# Substitutions in a nanobody against a Pseudomonas cytoplasmic protein

Target, a cytoplasmic protein from Pseudomonas (possibly one domain of it): MRTSIYDRISEQRLREEQRQEEERLAQEALDAPPPPSERFLTNELSFVRPVGFKDKTFHVFTLTDIGPSPLSVVVGRSVVEDDADLETVAQQLLKELGKSLSHLQWVEPLFPTQIAGVDARQVEFKWRQQGQPVHQLQVIFLHQDEQQQPLLMQITATSNGTKGMTPEERAAFFSIIDTLELRRPDAAPDTTDGEAVSV

Starting nanobody, numbered sequentially along the chain: QVQLQESGGGLVQPGGSLRLSCAASGFTLSDSVMNWVRQAPEKGLEWVSAILSVDGRTYYKDSVKGRFTVSRDNAKNTLYLQMNSLKPEDAAQYYCAKTDIEDGELKEYRGQGTQVTVSS

Backbone model:
Amino acid sequence: MRTSIYDRISEQRLREEQRQEEERLAQEALDAPPPPSERFLTNELSFVRPVGFKDKTFHVFTLTDIGPSPLSVVVGRSVVEDDADLETVAQQLLKELGKSLSHLQWVEPLFPTQIAGVDARQVEFKWRQQGQPVHQLQVIFLHQDEQQQPLLMQITATSNGTKGMTPEERAAFFSIIDTLELRRPDAAPDTTDGEAVSV
Amino acid sequence: QVQLQESGGGLVQPGGSLRLSCAASGFTLSDSVMNWVRQAPEKGLEWVSAILSVDGRTYYKDSVKGRFTVSRDNAKNTLYLQMNSLKPEDAAQYYCAKTDIEDGELKEYRGQGTQVTVSS
């Protein structure tokens, strides 16, 4: 059975139109500076983020400069849909953890809380990464970036000790959570805008 | 079989106090994070408080912080919610809740609830 010539022509046109549109958008991004509110800032540098690039920035805090750290804390962010519901996002996260992590064991099932004046969810679990023990304690909540785009914030402590997370490691994580404050998008310029924690 | 039984509700005036109890059976209460949730008429279920299994750390909704205290008596396998300085907006059916994760899905167990009514 042969494919219709109209089907082949239409598919070729769609591919060419998509490629041409992608080229046009790429050229427009290079030719026009974005508004100042789209600058990406760190303590050391800033740049205009090109249109279409997703901000997957995270901050990592470790006890070591090089090599394994007994405890690390990661502050991550993900863009979510405008109508995202924290409970739904959290339940999907649990489902993905159950599918993807080896030897997963729940220490504390997901439960609701409030952190920094907003609704949050907290969960604690153990698993093995290539045979090595991993003990994680995670808090998630919804926030907005400078353009009021909805974000999922994730703050995760990871302990790699063979006996799991120690009381001291848990206390360090909760000292971060207990002192957490959300920054306003229009606050005065601050060299720490790319960092998750301020006191 | 997991069973939870709430009690201690009643009618109080604004500023009054109540102590809610939640008797647990079919599991060891101190091995699970336990929650208090509430539901006012024509409103959704609202989280109020939690107590962690690992270290007994407590959590509170901002609107009840400083007025409510969650605690547990492990020997009696019982969870408590001490409610002080009650306000009309605290009136609701109160439930204790246990959560599990089964096949990647969150599952919640609650009792029948106990009614708290605040009126002058």

Each reported effect comes from evaluating a predicted interface, so structures and outcomes alike are computed, not measured.

## CDR3 and the residues facing target E108

Computed against the starting design, D55→G, G104→A and L106→F are negative for binding. Beforehand, binder D55 forms a salt bridge with target R170, and binder L106 lies against target L94 and L110. The variant cannot be placed reliably, so the loss of the charge pair is only a plausible cause.

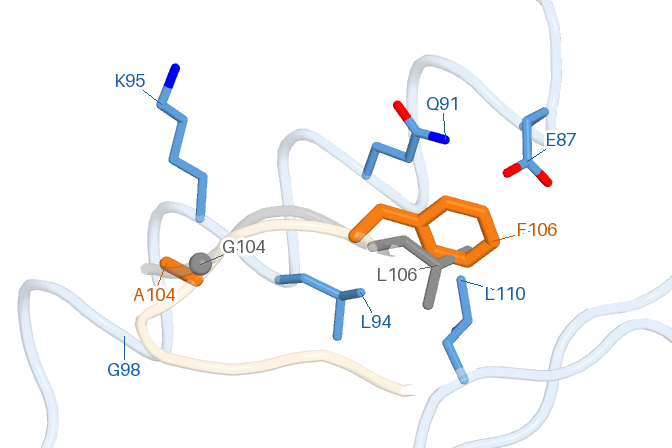
L106→F and G104→A, overlaid on the earlier pose near target L94, K95 and L110, with old side chains gray, new ones orange and target residues blue. Only one of the repeated predictions is pictured each time, with dashes for its possible hydrogen bonds; the text counts only contacts that most of the models share.

In the presence of S32→P and S53→K, predicted binding appears diminished. Binder S32 only grazes target E108, whereas binder S53 hydrogen-bonds to it through both backbone and side chain. No dependable structure results, but lysine may be too long to replace the hydroxyl, or proline may distort CDR1.

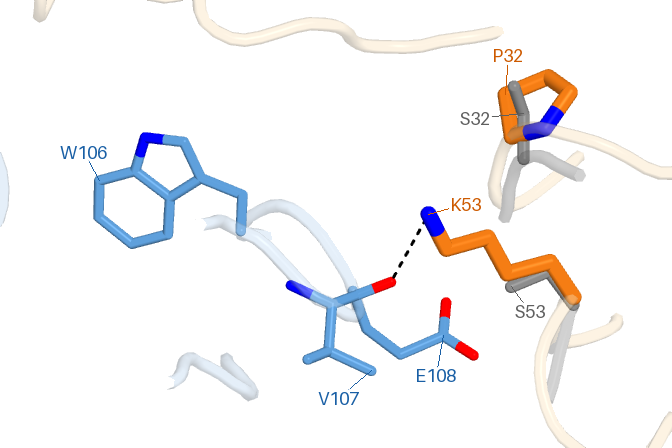
S53→K and S32→P beside target W106, V107 and E108.

With L52→I and L106→R, the modelled association seems to improve, and both substitutions are carried forward. Binder I52 stays against target F111. Binder R106 gives up target L94 but gains a salt bridge with E87 and a backbone hydrogen bond to Q91, which may outweigh the like charge of nearby target R121. Binder T99 also settles onto target P109 and F111, and neither substitution can be credited alone.

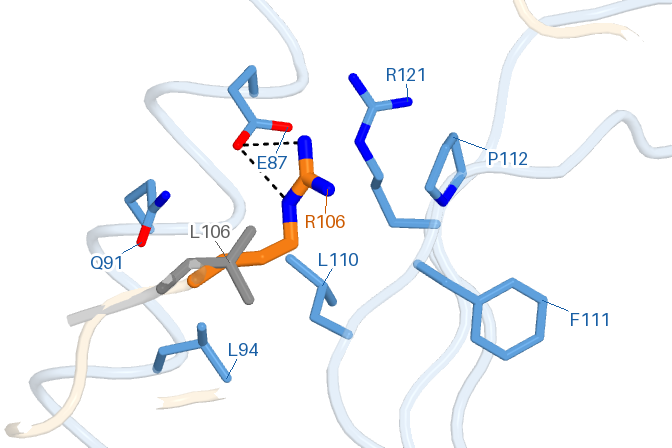
L106→R among target E87, Q91, L110 and R121.

Predicted binding after I52→M, V54→K and R106→Y is sharply reduced from the best design so far. The new contacts are uncertain. Tyrosine cannot keep the salt bridge with target E87, and because binder V54 rests against target R170, a lysine there could be repelled.

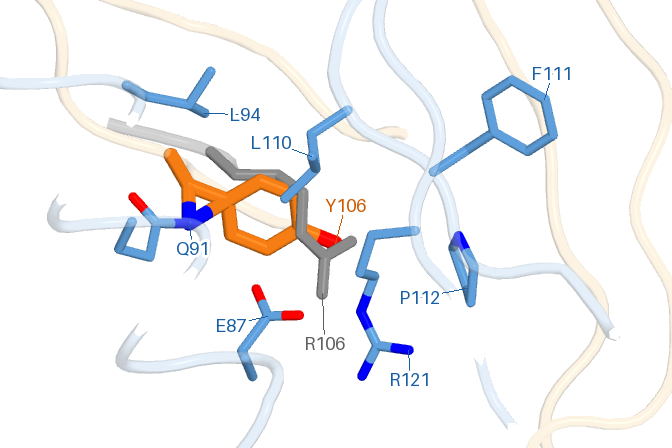
R106→Y near target E87, Q91 and R121.

Computed against the best design so far, I101→W with G104→V is negative for binding. Binder I101 touches target L94, W106 and P109; tryptophan leaves W106 and reaches target Q91 and L110, while the new valine meets target K95. Binder V33 and T99 both lose target P109, suggesting that the added bulk displaces neighbouring side chains.

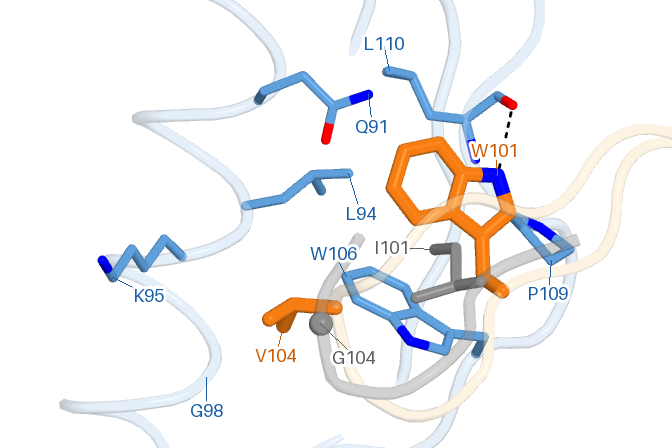
I101→W and G104→V with target L94, K95, W106, P109 and L110.

## CDR2 and the surface around target F111

In the presence of R57→I and G104→L, predicted binding appears greatly diminished. Binder R57 lies on target F174 and pairs with target D178, while binder G104 makes little contact. The variant has no trustworthy pose, but isoleucine offers neither the reach nor the charge of arginine, which may explain the drop.

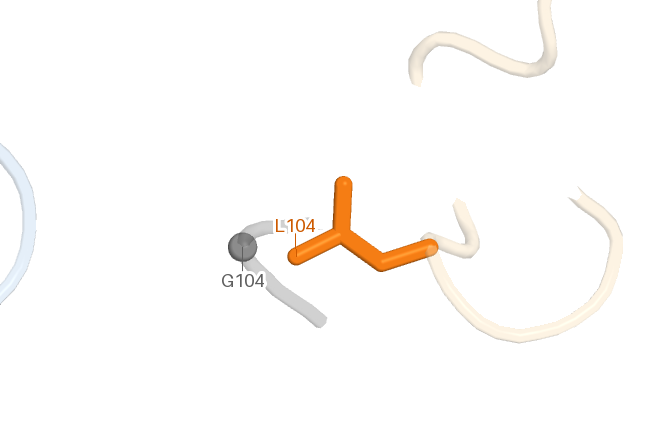
G104→L overlaid on the earlier pose, with no target residue near enough to draw.

With I52→L, T99→L and D100→E, the modelled association seems to deteriorate markedly. Before this step, binder I52 and T99 both touch target F111, and binder D100 skims target P109. The variant's placement is unresolved, and these contacts do not explain so large a loss.

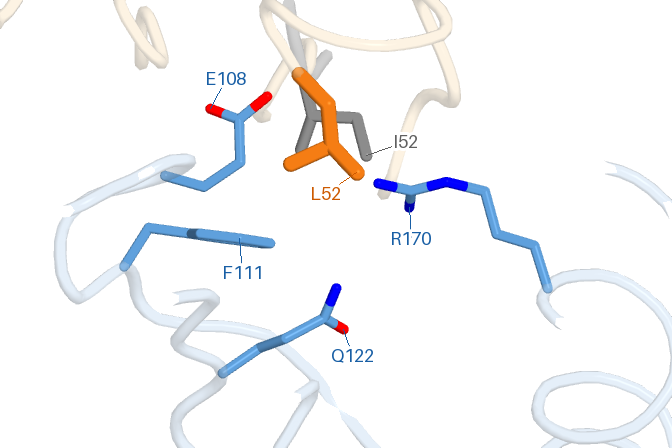
I52→L near target E108, F111, Q122 and R170.

Predicted binding after Y59→E alone is strongly reduced. Binder Y59 sits against target F111 and Q122 and hydrogen-bonds to the latter. Although the new geometry is uncertain, replacing an aromatic ring with a carboxylate probably costs packing and puts charge beside a hydrophobic surface.

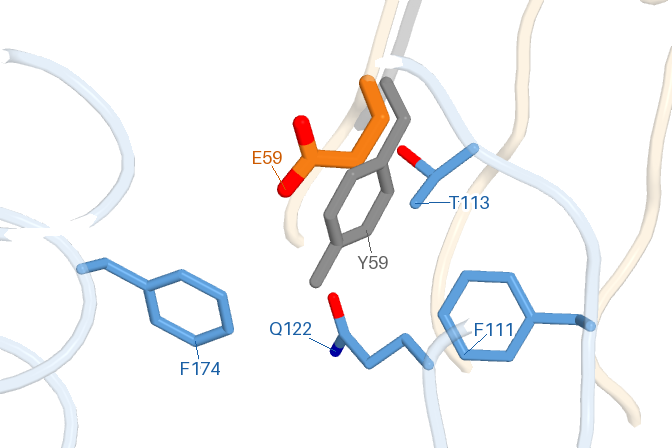
Y59→E with target F111, T113, Q122 and F174.

Computed against the best design so far, S53→T with R57→K is strongly negative for binding, and no reliable complex emerges. Both substitutions are conservative, so exact shape may matter. Threonine's methyl could disturb the hydrogen bonds to target E108, or lysine could engage target F174 and D178 less well than the longer, flat-tipped arginine.

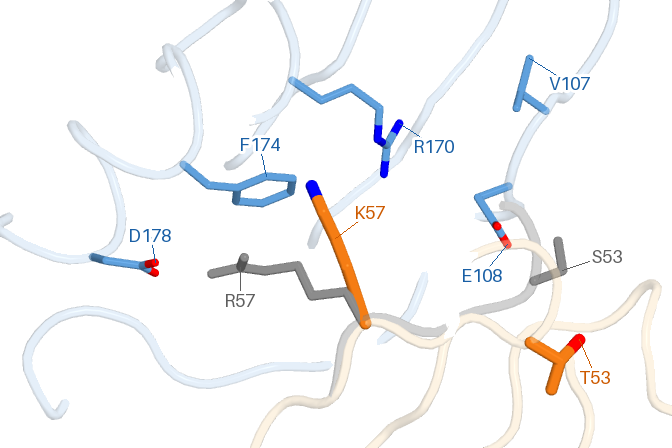
R57→K and S53→T overlaid on the earlier pose, beside target E108, F174 and D178.

## CDR3 and the patch around target W106 and P109

In the presence of V33→L, T99→Y and I101→M, predicted binding appears greatly enhanced, and all three are kept. Binder Y99 retains threonine's contacts with target P109 and F111 and extends to P112. Binder L33 still covers target P109 and F111, and binder M101 keeps isoleucine's partners. Fuller coverage of this nonpolar patch may be the reason, even though binder W47 loses a hydrogen bond to the backbone of target P112.

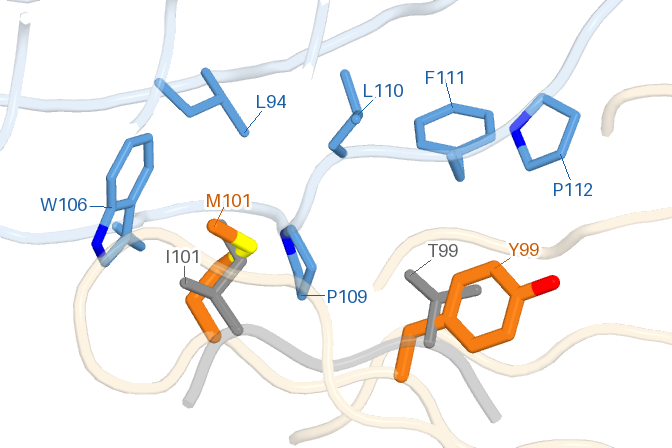
I101→M and T99→Y against target W106, P109, F111 and P112.

With G104→F, the modelled association seems to improve, giving a new best design so far. Where glycine hardly reaches the surface, the ring contacts target L94, K95, G98, L104 and W106, probably burying more hydrophobic area. Binder D103 also gains a backbone hydrogen bond to target W106, while binder M101 releases target L94.

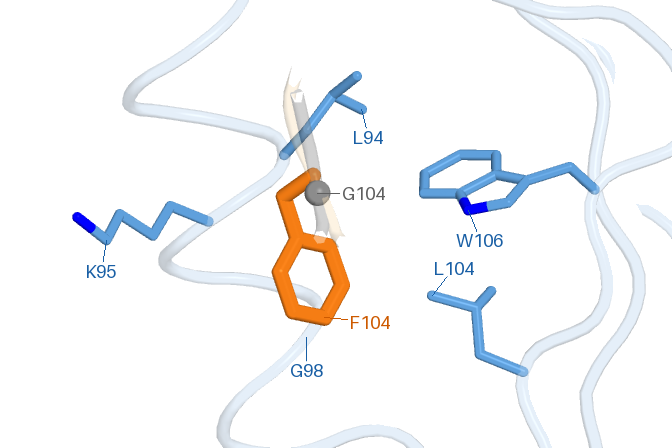
G104→F among target L94, K95, G98, L104 and W106.

## Charged and aromatic contacts across the CDRs

Predicted binding after D55→Y, Y59→W and R106→F is severely reduced. This step removes the binder's charged partners for target R170 and E87 and enlarges the ring beside target F111. Any of these could contribute, and there is no credible pose to distinguish them.

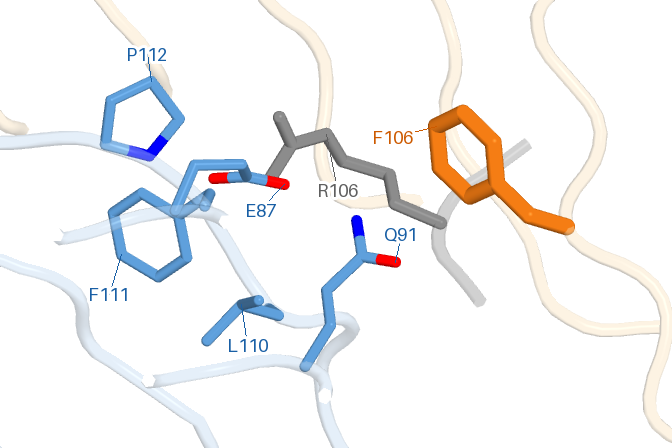
R106→F overlaid on the earlier pose, near target E87, Q91 and L110.

Computed against the best design so far, R57→L with F104→L is strongly negative for binding. The complex is poorly defined, but the salt bridge to target D178 is again impossible, and leucine probably covers less of the site around target W106 than phenylalanine does.

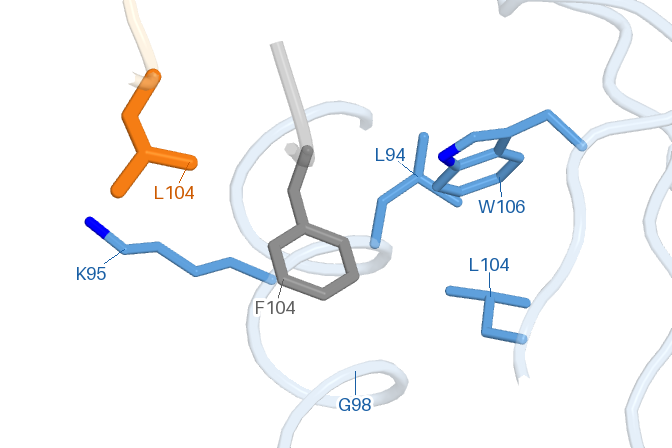
F104→L overlaid on the earlier pose, beside target L94, L104 and W106.

In the presence of L33→R, S53→L and F104→H, predicted binding appears much diminished. Binder R33 gains a salt bridge with target E108 but leaves target F111, and binder L53 keeps only the backbone hydrogen bond to E108. Binder H104 hydrogen-bonds to target W106 yet loses target L94, K95 and L104. The new polar contacts apparently fail to repay these losses.

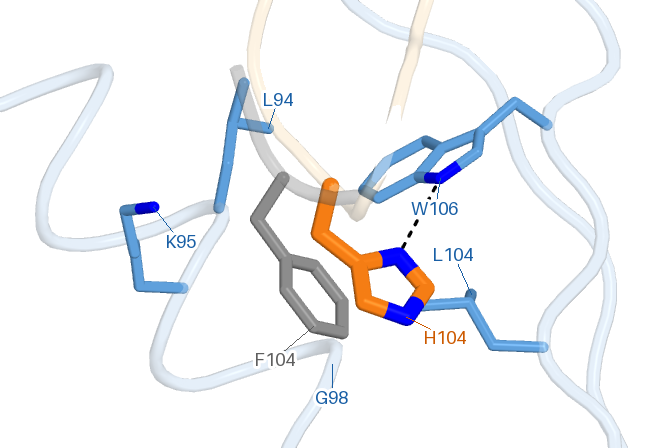
F104→H with target L94, K95, G98, L104 and W106.

With N35→W, A50→F and Y59→W, the modelled association seems to deteriorate steeply. All three original binder residues border target F111, N35 only marginally. Three larger side chains may overcrowd that space, though the predicted structure is too uncertain to show it.

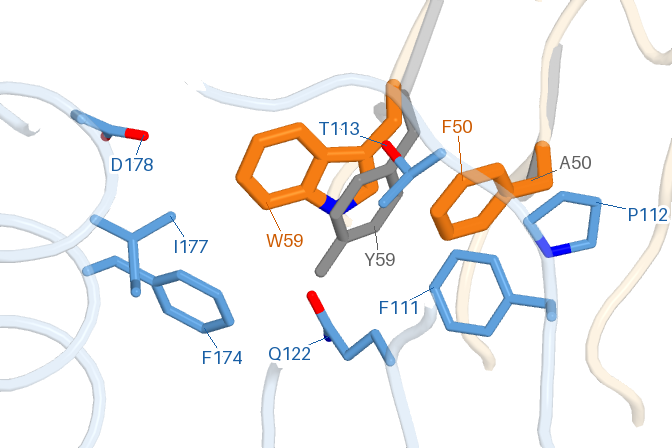
Y59→W and A50→F overlaid on the earlier pose, near target F111, Q122 and F174.

Predicted binding after F104→Y is, tentatively, about unchanged, so phenylalanine stays. Tyrosine keeps target G98, L104 and W106 but loses target L94 and K95. The shared aromatic ring seems to supply the benefit, with no net gain from the hydroxyl.

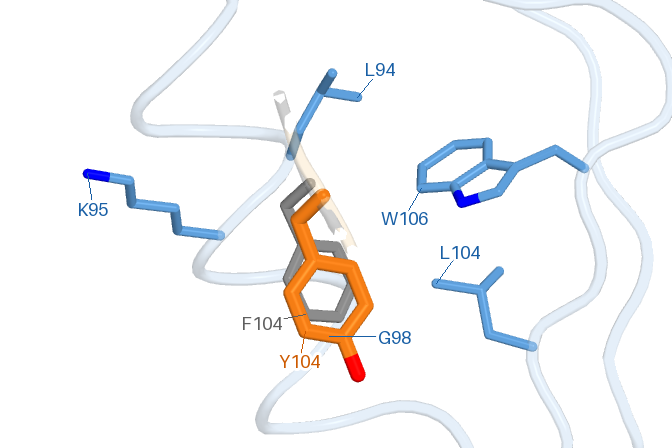
F104→Y among target L94, K95, G98, L104 and W106.

## The whole interface

The best design overall carries V33→L, L52→I, T99→Y, I101→M, G104→F and L106→R. Its interface is confidently modelled, and its predicted binding is far better than that of the starting design.

Final sequence: QVQLQESGGGLVQPGGSLRLSCAASGFTLSDSLMNWVRQAPEKGLEWVSAIISVDGRTYYKDSVKGRFTVSRDNAKNTLYLQMNSLKPEDAAQYYCAKYDMEDFERKEYRGQGTQVTVSS

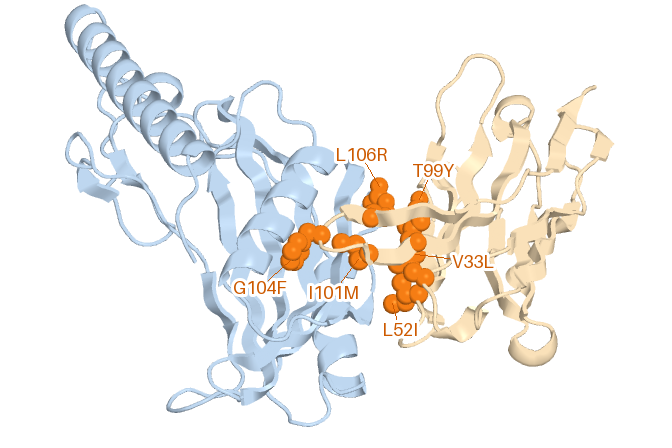
The final complex, with the target pale blue, the binder pale orange and side chains that differ from the start as orange spheres.

The predictions favor close hydrophobic coverage of target P109, F111 and P112, supplied by binder L33, W47, A50, I52, Y59, Y99 and M101. They also favor phenylalanine or tyrosine at binder position 104, against target L104 and W106. Only binder positions 59 and 104 are tested singly, so the other preferences are inferred from combined substitutions and contacts.

Around this core, the models favor binder S53 hydrogen-bonding to target E108, and binder D55, R57 and R106 pairing with target R170, D178 and E87, respectively. They disfavor removing those charges, placing charged residues at binder positions 33 or 59, and crowding target F111 with several larger rings. Even conservative changes to binder S53 and R57, made together, are predicted to be costly.